A proline in a loop lay at the heart of the site, with several binder side chains gathered around it. It belonged to the target, methylated-DNA--[protein]-cysteine S-methyltransferase, a DNA repair enzyme from Pseudodesulfovibrio sp. The binder was a 63-residue minibinder with two helices joined by a loop. All structures and outcomes here were computed predictions, not laboratory measurements.

Target sequence: MTQSSQTILYTTAETRYGTLLAAFSANGLCSLEFGEDVPSLTRSVGDRFPDATVLADQDALKEPLAAILAFLDDPAQPLNLPLDPQGTPFQHKVWDELANIPTGETRTYAQVAQAIGRPSSVRAVASAVGRNRLAVVIPCHRVIRSDGTLGGFHWGLTRKAALLANEGVTGFKNTAC

Starting binder: MSEERRRRVRNAEIALRFLERWRERWLEQQRLAEAGEPRDRWMSNVDPAGLDRWRARVERLRR

Backbone model:
């Protein structure tokens, strides 16, 4: 017997950071992403879960969406939803460390590598940080380069800067490139 | 029953299955914590009252 396919329920909302898509599996929030419009985000979630039944439903997801939107406005408060980040064991180790970075603080990629006991693996850590698909909840926007430049962000450096500014972070070099 | 209502009921039933799975995971994490065992980080902050509110809404959608 082949592996049974999973079901993904998703919804979208407009935010001050652009269009947001939130997707849930049986195990929790598996995608929280910003983009330009609903069609492109919908296509992206379908591409990420090609063997899944992917269904849009705003009414069934109204409560968790409201919690997510409140969290985006005040990420110092916890988001009390189960998370299902899809990734390798190494990616999970990195993301677990990112989740320890408090709102309003930053770390460098080297500091993250050191914290997980892999100080020589900074490039691999940076790659794992960039593979996060749970925006803000796994706070990859709080990781910057040691020279104070923003580095990367899957959803664009303009959004990274805006997220950091919302958290009161100052002193980073706001370069879009 | 209209096609739109059938889809709404189907999706509500899917959401209820998700909520049941999430509640099971939350209970397992409580049991592991009591036993001093390693826990799943991604369930550590779940609020069961929030899950109950979500369940109540979804159950109303099935009517």
């Amino acid at each position: 017997m082949t592996q049974s396919s999973q079901t993904i329920l998703y919804t979208t909302a407009e935010t001050r950071y652009g269009t947001l898509l939130a997707a849930f599996s049986a195990n929790g929030l598996c995608s929280l992403e910003f983009g330009e419009d609903v069609p492109s985000l919908t296509r992206s979630v379908g591409d990420r879960f090609p063997d899944a039944t992917v269904l849009a439903d705003q009414d069934a997801l109204k409560e968790p969406l409201a919690a997510i939107l409140a969290f985006l406005d005040d990420p110092a408060q916890p988001l009390n939803l189960p998370l299902d980040p899809q990734g390798t064991p190494f990616q999970h180790k990195v993301w677990d460390e990112l989740a320890n970075i408090p709102t309003g603080e930053t770390r460098t990629y080297a500091q993250v590598a050191q914290a997980i006991g892999r100080p020589s693996s900074v490039r691999a850590v940076a790659s794992a940080v960039g593979r996060n698909r749970l925006a803000v909840v796994i706070p990859c926007h709080r990781v910057i380069r040691s020279d104070g430049t923003l580095g990367g962000f899957h959803w664009g450096l303009t959004r990274k800067a805006a997220l950091l500014a919302n958290e009161g972070v100052t002193g980073f070099k706001n370069t879009a490139c | 029953m209209s096609e739109e209502r059938r889809r709404r009921v189907r999706n509500a039933e899917i959401a209820l299955r998700f909520l049941e799975r999430w509640r099971e995971r939350w209970l397992e994490q409580q049991r592991l914590a009591e036993a001093g065992e390693p826990r799943d980080r991604w369930m550590s902050n779940v609020d069961p009252a929030g899950l109950d509110r979500w369940r109540a809404r979804v159950e109303r959608l099935r009517r």

The binder's first helix lay across target T7, L9 and F24 through G28. Its loop passed the target's central proline, P82, and reached toward target D96, while its second helix met target D59 through P64. Each variant was made from the best design so far and compared with it. Mutated positions were always the binder's.

## Variant 1: V46->I

V46->I, in the loop, left predicted binding essentially unchanged. Valine and isoleucine both rested against target P82, so the extra carbon found no new partner. The starting design was kept.

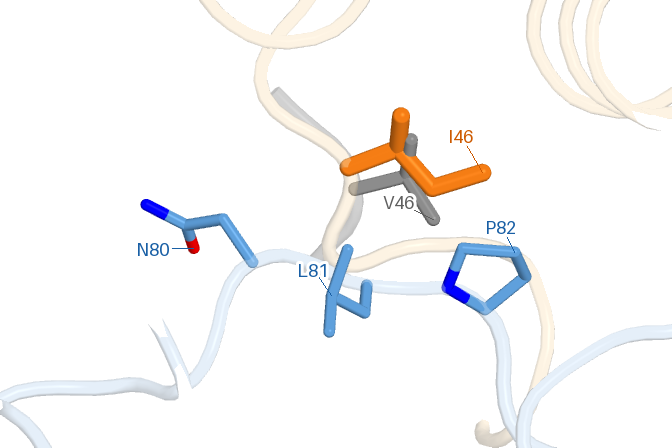
V46->I beside target N80, L81 and P82, with the old side chain gray, the new one orange and target residues blue. Each close-up shows one of several predicted models, with close polar atoms joined by dashes; the discussion ignores those that don't recur across predictions.

## Variant 2: F18->Q and N45->Q

F18->Q in the first helix and N45->Q in the loop were predicted to diminish binding sharply. F18 had packed against target T7, L9, F24, S25 and A26. Glutamine hydrogen-bonded to the target's T7 backbone but gave up L9 and F24. Position 45 only grazed the target in either form. A polar amide probably suited the greasy patch at position 18 poorly, though the mutations were not separated.

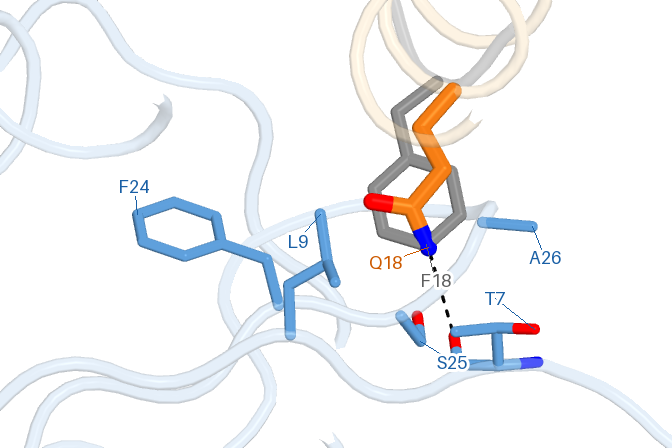
F18->Q among target T7, L9, F24, S25 and A26.

## Variant 3: R25->K and R41->V

With R25->K in the first helix and R41->V in the loop, the binder came out far behind in the prediction. Lysine traded a hydrogen bond to the target's N27 backbone for packing on target N27 and P82. R41 had formed a salt bridge with target D96 and hydrogen bonds to target A99 and N100, which short, uncharged valine could not supply. The binder's W42 also lost its hydrogen bonds.

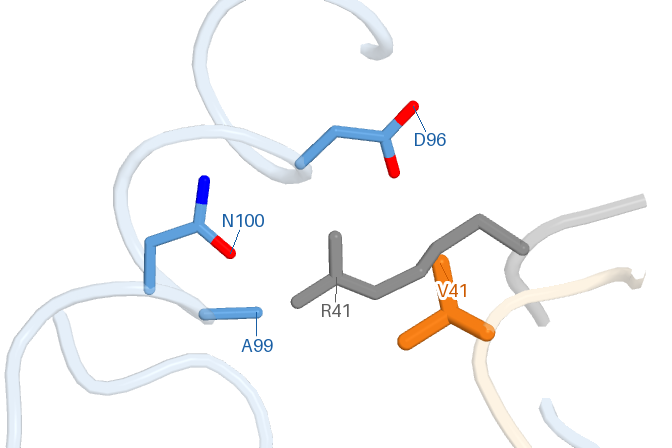
R41->V near target D96, A99 and N100.

## Variant 4: R21->K and R25->K

R21->K and R25->K, both in the first helix, were together predicted to be harmless. Each lysine still hydrogen-bonded to target N27, and K21 kept the packing on target A26. This tolerance of K25 suggested that R41->V had been the larger problem in variant 3. Without a gain, the starting design stayed.

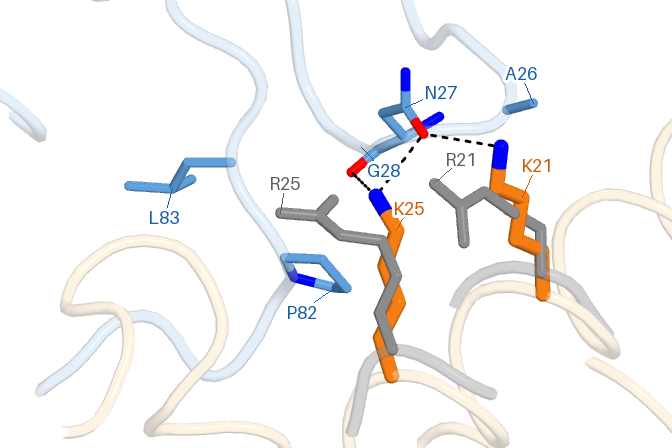
R21->K and R25->K near target A26, N27 and G28.

## Variant 5: D47->Q

The loop mutation D47->Q greatly reduced predicted binding. Aspartate had simply leaned on target N80, and the variant could not be placed on the target with confidence. That modest contact did not explain so large an effect.

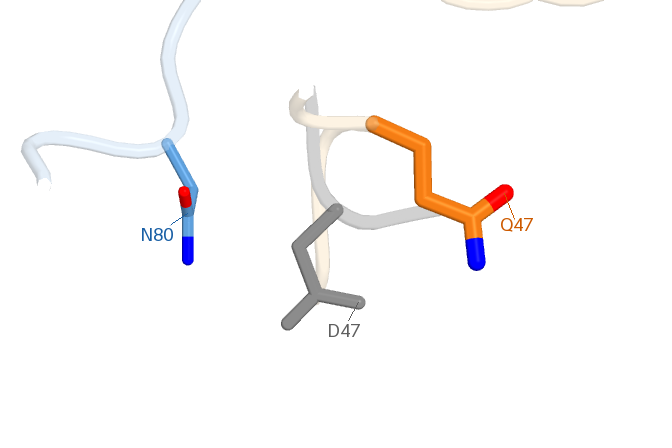
D47->Q beside target N80, with the variant laid onto the earlier design's pose.

## Variant 6: F18->M and W54->K

Combining F18->M in the first helix with W54->K in the second was predicted to be very harmful. No reliable complex emerged. F18 had covered the patch around target L9, while W54 had packed against target L61, E63 and P64 and hydrogen-bonded to the target's A60 backbone. Replacing a broad ring with a charged chain may have been costly, but neither mutation was tested alone.

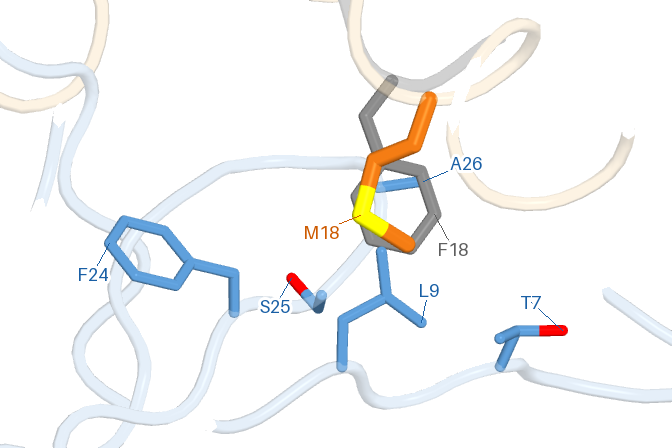
F18->M near target T7, L9, F24, S25 and A26.

## Variant 7: W42->S

After W42->S in the loop, predicted binding was about the same. Tryptophan had touched target L83, P85, W95, D96 and I138 and hydrogen-bonded to target H92. Serine kept only the packing on target L83 and the backbone-to-backbone hydrogen bond with it. The main chain apparently mattered more here than the large ring. The mutation was not retained.

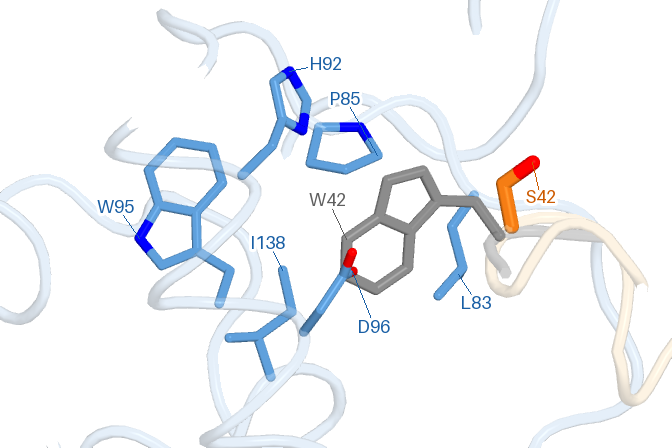
W42->S facing target L83, P85, H92, W95, D96 and I138.

## Variant 8: F18->Y and R25->I

A variant carrying F18->Y and R25->I in the first helix was predicted to bind much more weakly. Tyrosine hydrogen-bonded to the target's T7 backbone but lost target F24. Isoleucine, whose side chain cannot donate a hydrogen bond, hardly reached target N27. The binder's N11 also let go of target D57. Either mutation could have been responsible.

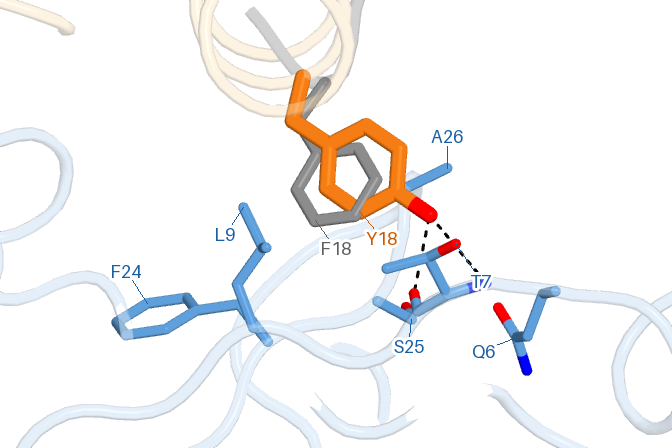
F18->Y near target T7, L9, F24, S25 and A26.

## Variant 9: I14->M and F18->Y

I14->M with F18->Y, a turn apart on the first helix, also fell far behind in the prediction. Methionine preserved isoleucine's packing on target T7 and L9. Tyrosine again bonded to the target's T7 backbone and missed target F24. Its presence in both this variant and the previous one suggested that a hydroxyl was unwelcome here.

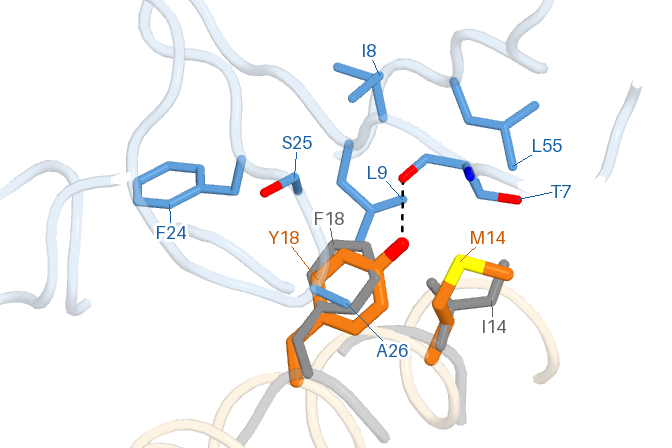
I14->M and F18->Y near target T7, L9, F24 and A26.

## Variant 10: R25->F

R25->F, in the first helix, was predicted to diminish binding severely. Arginine had donated a hydrogen bond to the target's N27 backbone, whereas the phenylalanine variant had no dependable placement. Given the tolerance of lysine in variant 4, this position seemed to need a long, positively charged donor.

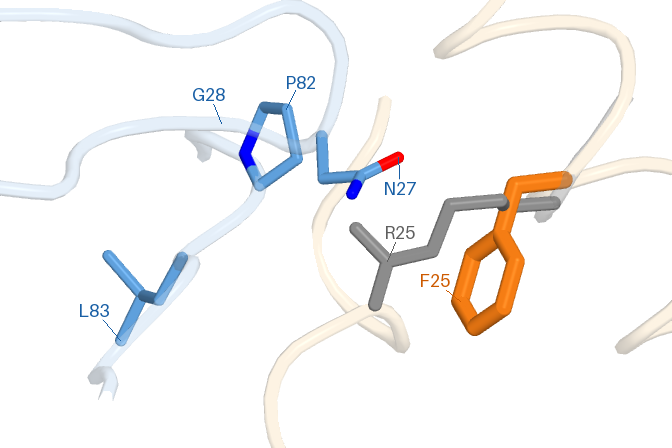
R25->F near target N27, G28, P82 and L83.

## Variant 11: W22->Y

Predicted binding dropped steeply with W22->Y in the first helix. Tryptophan had packed against target F24, N27, G28 and P82 and hydrogen-bonded to the backbone of target S25 and A26. The variant's position on the target was uncertain, so the contacts could not show why tyrosine fared poorly in this setting.

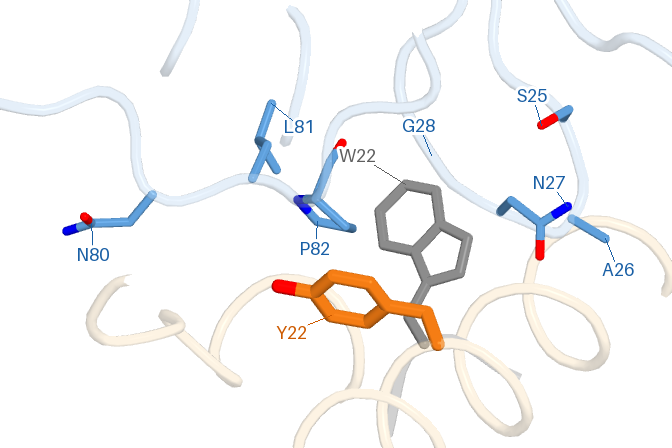
W22->Y near target S25, A26, N27, G28 and P82, with the variant laid onto the earlier design's pose.

## Variant 12: A15->L

A15->L, in the first helix, was predicted to boost binding. Alanine had only brushed target L9 and A60, while leucine packed against both and reached target L61. The larger nonpolar side chain probably filled spare room over this hydrophobic surface. The binder's N45 also gained a backbone hydrogen bond to target N80. This became the best design so far, and L15 was carried forward.

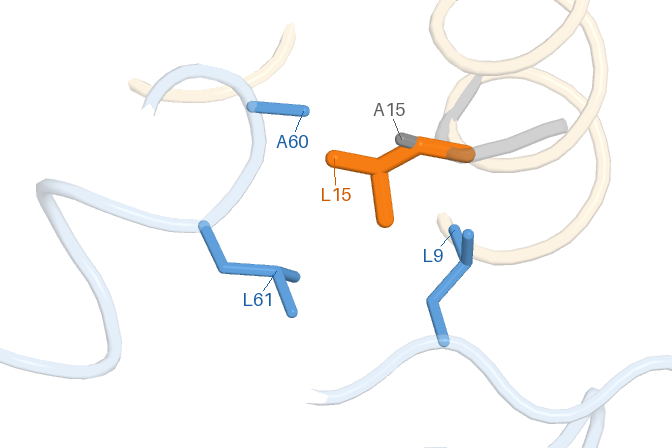
A15->L against target L9, A60 and L61.

## Variant 13: N11->D and M43->P

N11->D in the first helix and M43->P in the loop reduced predicted binding. Asparagine had packed on target L9 and hydrogen-bonded to target D57. Aspartate lost those interactions and set a negative charge beside that acidic residue. Proline largely gave up methionine's packing on target P82, and the contacts of the binder's N45 shifted. Charge repulsion and loop distortion were both plausible causes.

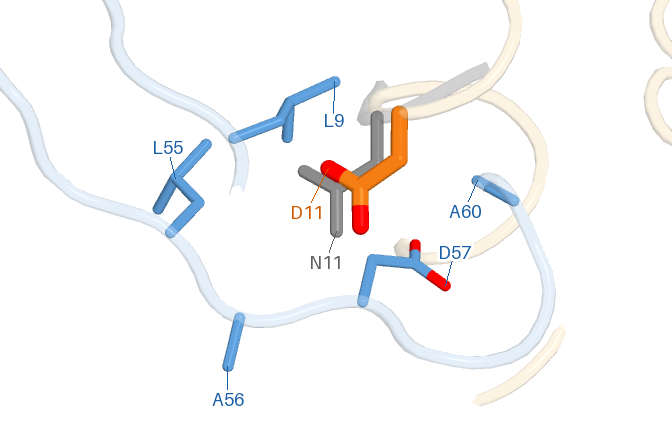
N11->D near target L9 and D57.

## Variant 14: F18->M and W22->Y

F18->M and W22->Y, a turn apart on the first helix, came out ahead in the prediction. Methionine kept target T7, L9, S25 and A26. Tyrosine hydrogen-bonded to the target's S25 backbone and packed on target A26, N27, G28 and P82. Neither touched target F24, so losing that contact could not by itself explain the earlier results at position 18.

Both mutations had appeared in variants predicted to bind far more weakly. Flexible methionine may have accommodated tyrosine, or L15 may have changed the fit, but the contacts did not settle this. The pair joined L15 in the new best design so far.

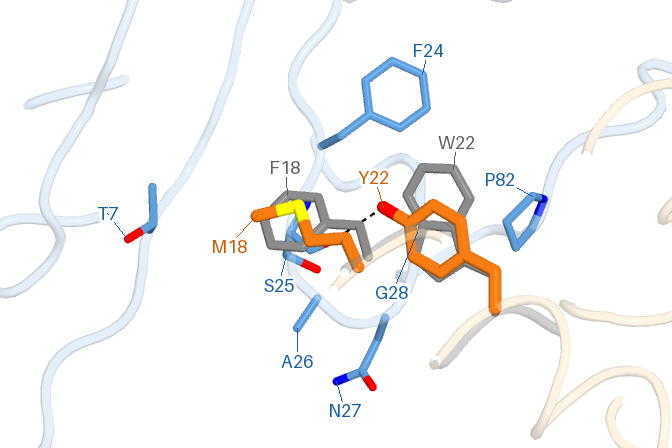
F18->M and W22->Y near target T7, S25, A26, N27 and P82.

## Variant 15: R53->Q and R57->S

R53->Q and R57->S, in the second helix, made no appreciable difference to predicted binding. Glutamine gained a hydrogen bond to target E63, which R53 had scarcely touched. Serine kept contact with target E63 and lost R57's hydrogen bond to the target's D59 backbone, but also removed a positive charge from beside target K62. Gains and losses may have cancelled, and the pair was not kept.

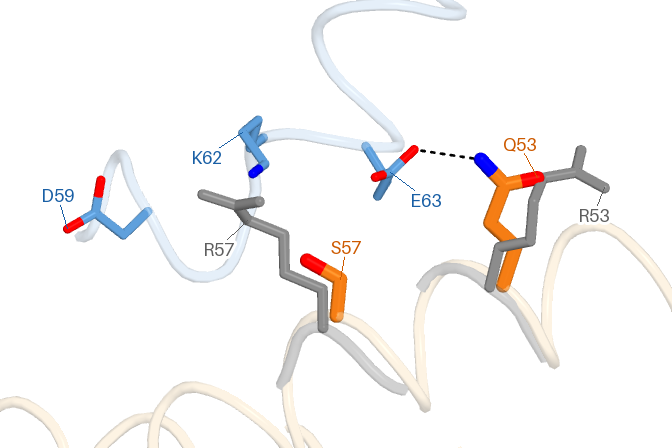
R53->Q and R57->S near target D59, K62 and E63.

## Variant 16: Y22->F and R57->F

Y22->F in the first helix plus R57->F in the second was predicted to be strongly harmful. Without the hydroxyl, position 22 lost its bond to the target's S25 backbone and touched only target P82. F57 merely packed on target D59, and the binder's R41 lost its salt bridge with target D96. The hydroxyl may have positioned the ring, though the second mutation clouded that inference.

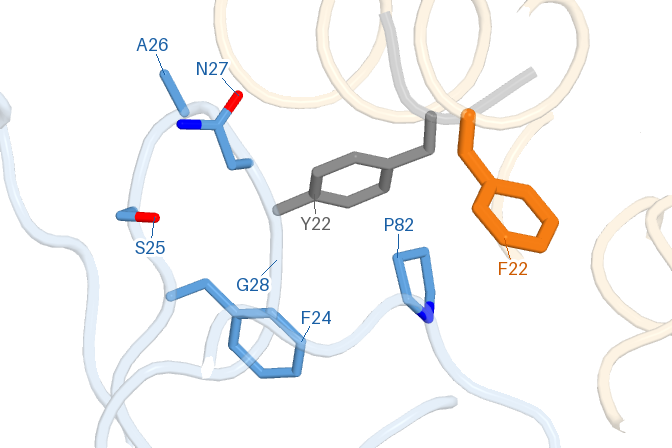
Y22->F near target S25, A26, N27, G28 and P82.

## Variant 17: Y22->Q

With Y22->Q alone in the first helix, the binder was predicted to bind more weakly. Glutamine retained only target P82, losing the hydrogen bond to target S25 and the packing across target A26 through G28. Polarity without a ring appeared insufficient.

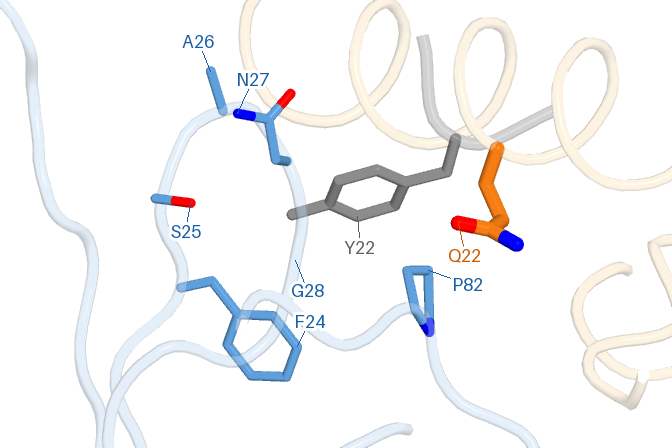
Y22->Q near target S25, A26, N27, G28 and P82.

## Variant 18: N45->K

N45->K, in the loop, came out behind in the prediction. Asparagine had packed on target P78 and made a backbone hydrogen bond to target N80, while lysine held no lasting contact. The compact residue may have helped the loop sit close to the target.

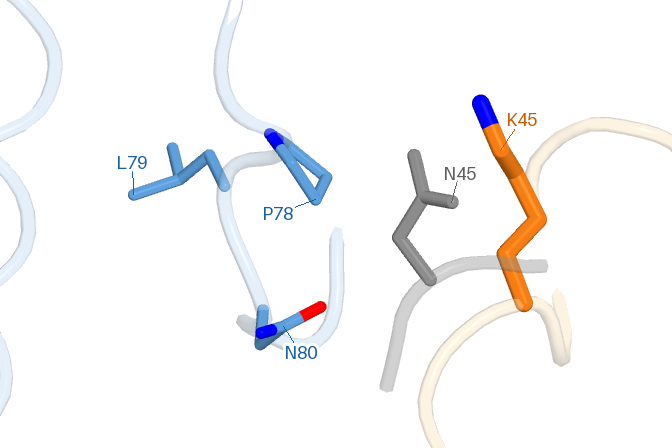
N45->K near target P78, L79 and N80.

## Variant 19: R57->P

R57->P, in the second helix, was predicted to diminish binding. Proline lost arginine's contacts with target D59 and K62 and only skimmed target E63. Farther away, the binder's Y22 lost its bond to target S25. Since serine had been tolerated here alongside Q53, proline's tendency to disrupt helices was a plausible cause.

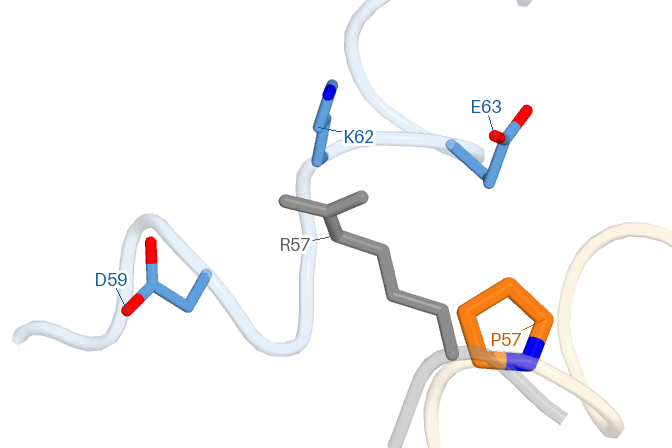
R57->P near target D59, K62 and E63.

## What the target wanted

The best design overall was variant 14, carrying A15->L, F18->M and W22->Y. It came out far ahead of the starting design in the prediction, with a confidently modelled interface.

Final binder: MSEERRRRVRNAEILLRMLERYRERWLEQQRLAEAGEPRDRWMSNVDPAGLDRWRARVERLRR

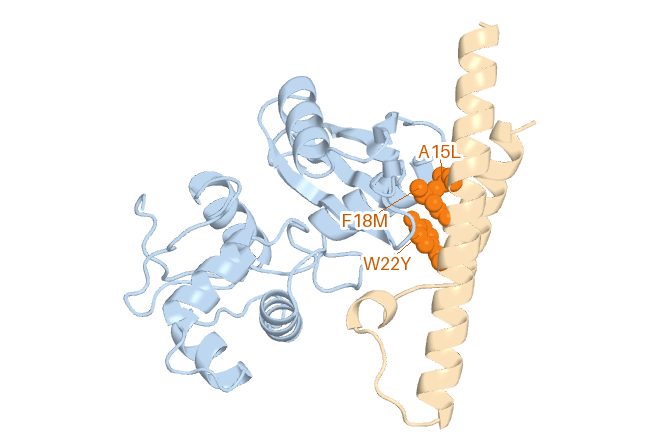
The final complex, with the target pale blue, the binder pale orange and the side chains that differ from the start as orange spheres.

The predictions favored a first helix with leucine at 15 over target L9 and A60, a nonpolar side chain at 18, and a ring able to donate a hydrogen bond at 22, between target S25 and P82. Tyrosine at 22 was favored only in the company of L15 and M18. Arginine or lysine suited binder positions 21 and 25 beside target N27.

In the binder's loop, the predictions favored keeping N45 and D47 near target N80, and probably R41 opposite target D96. On the second helix, W54 appeared worth preserving for its broad packing around target L61 and P64. Positions 42, 46 and 53 allowed some freedom, as did 57.

The predictions argued against phenylalanine at 25, glutamine at 22 or 47, lysine at 45 and proline at 57. Less directly, from paired mutations, they disfavored glutamine or tyrosine at 18 and an acid at 11 facing target D57.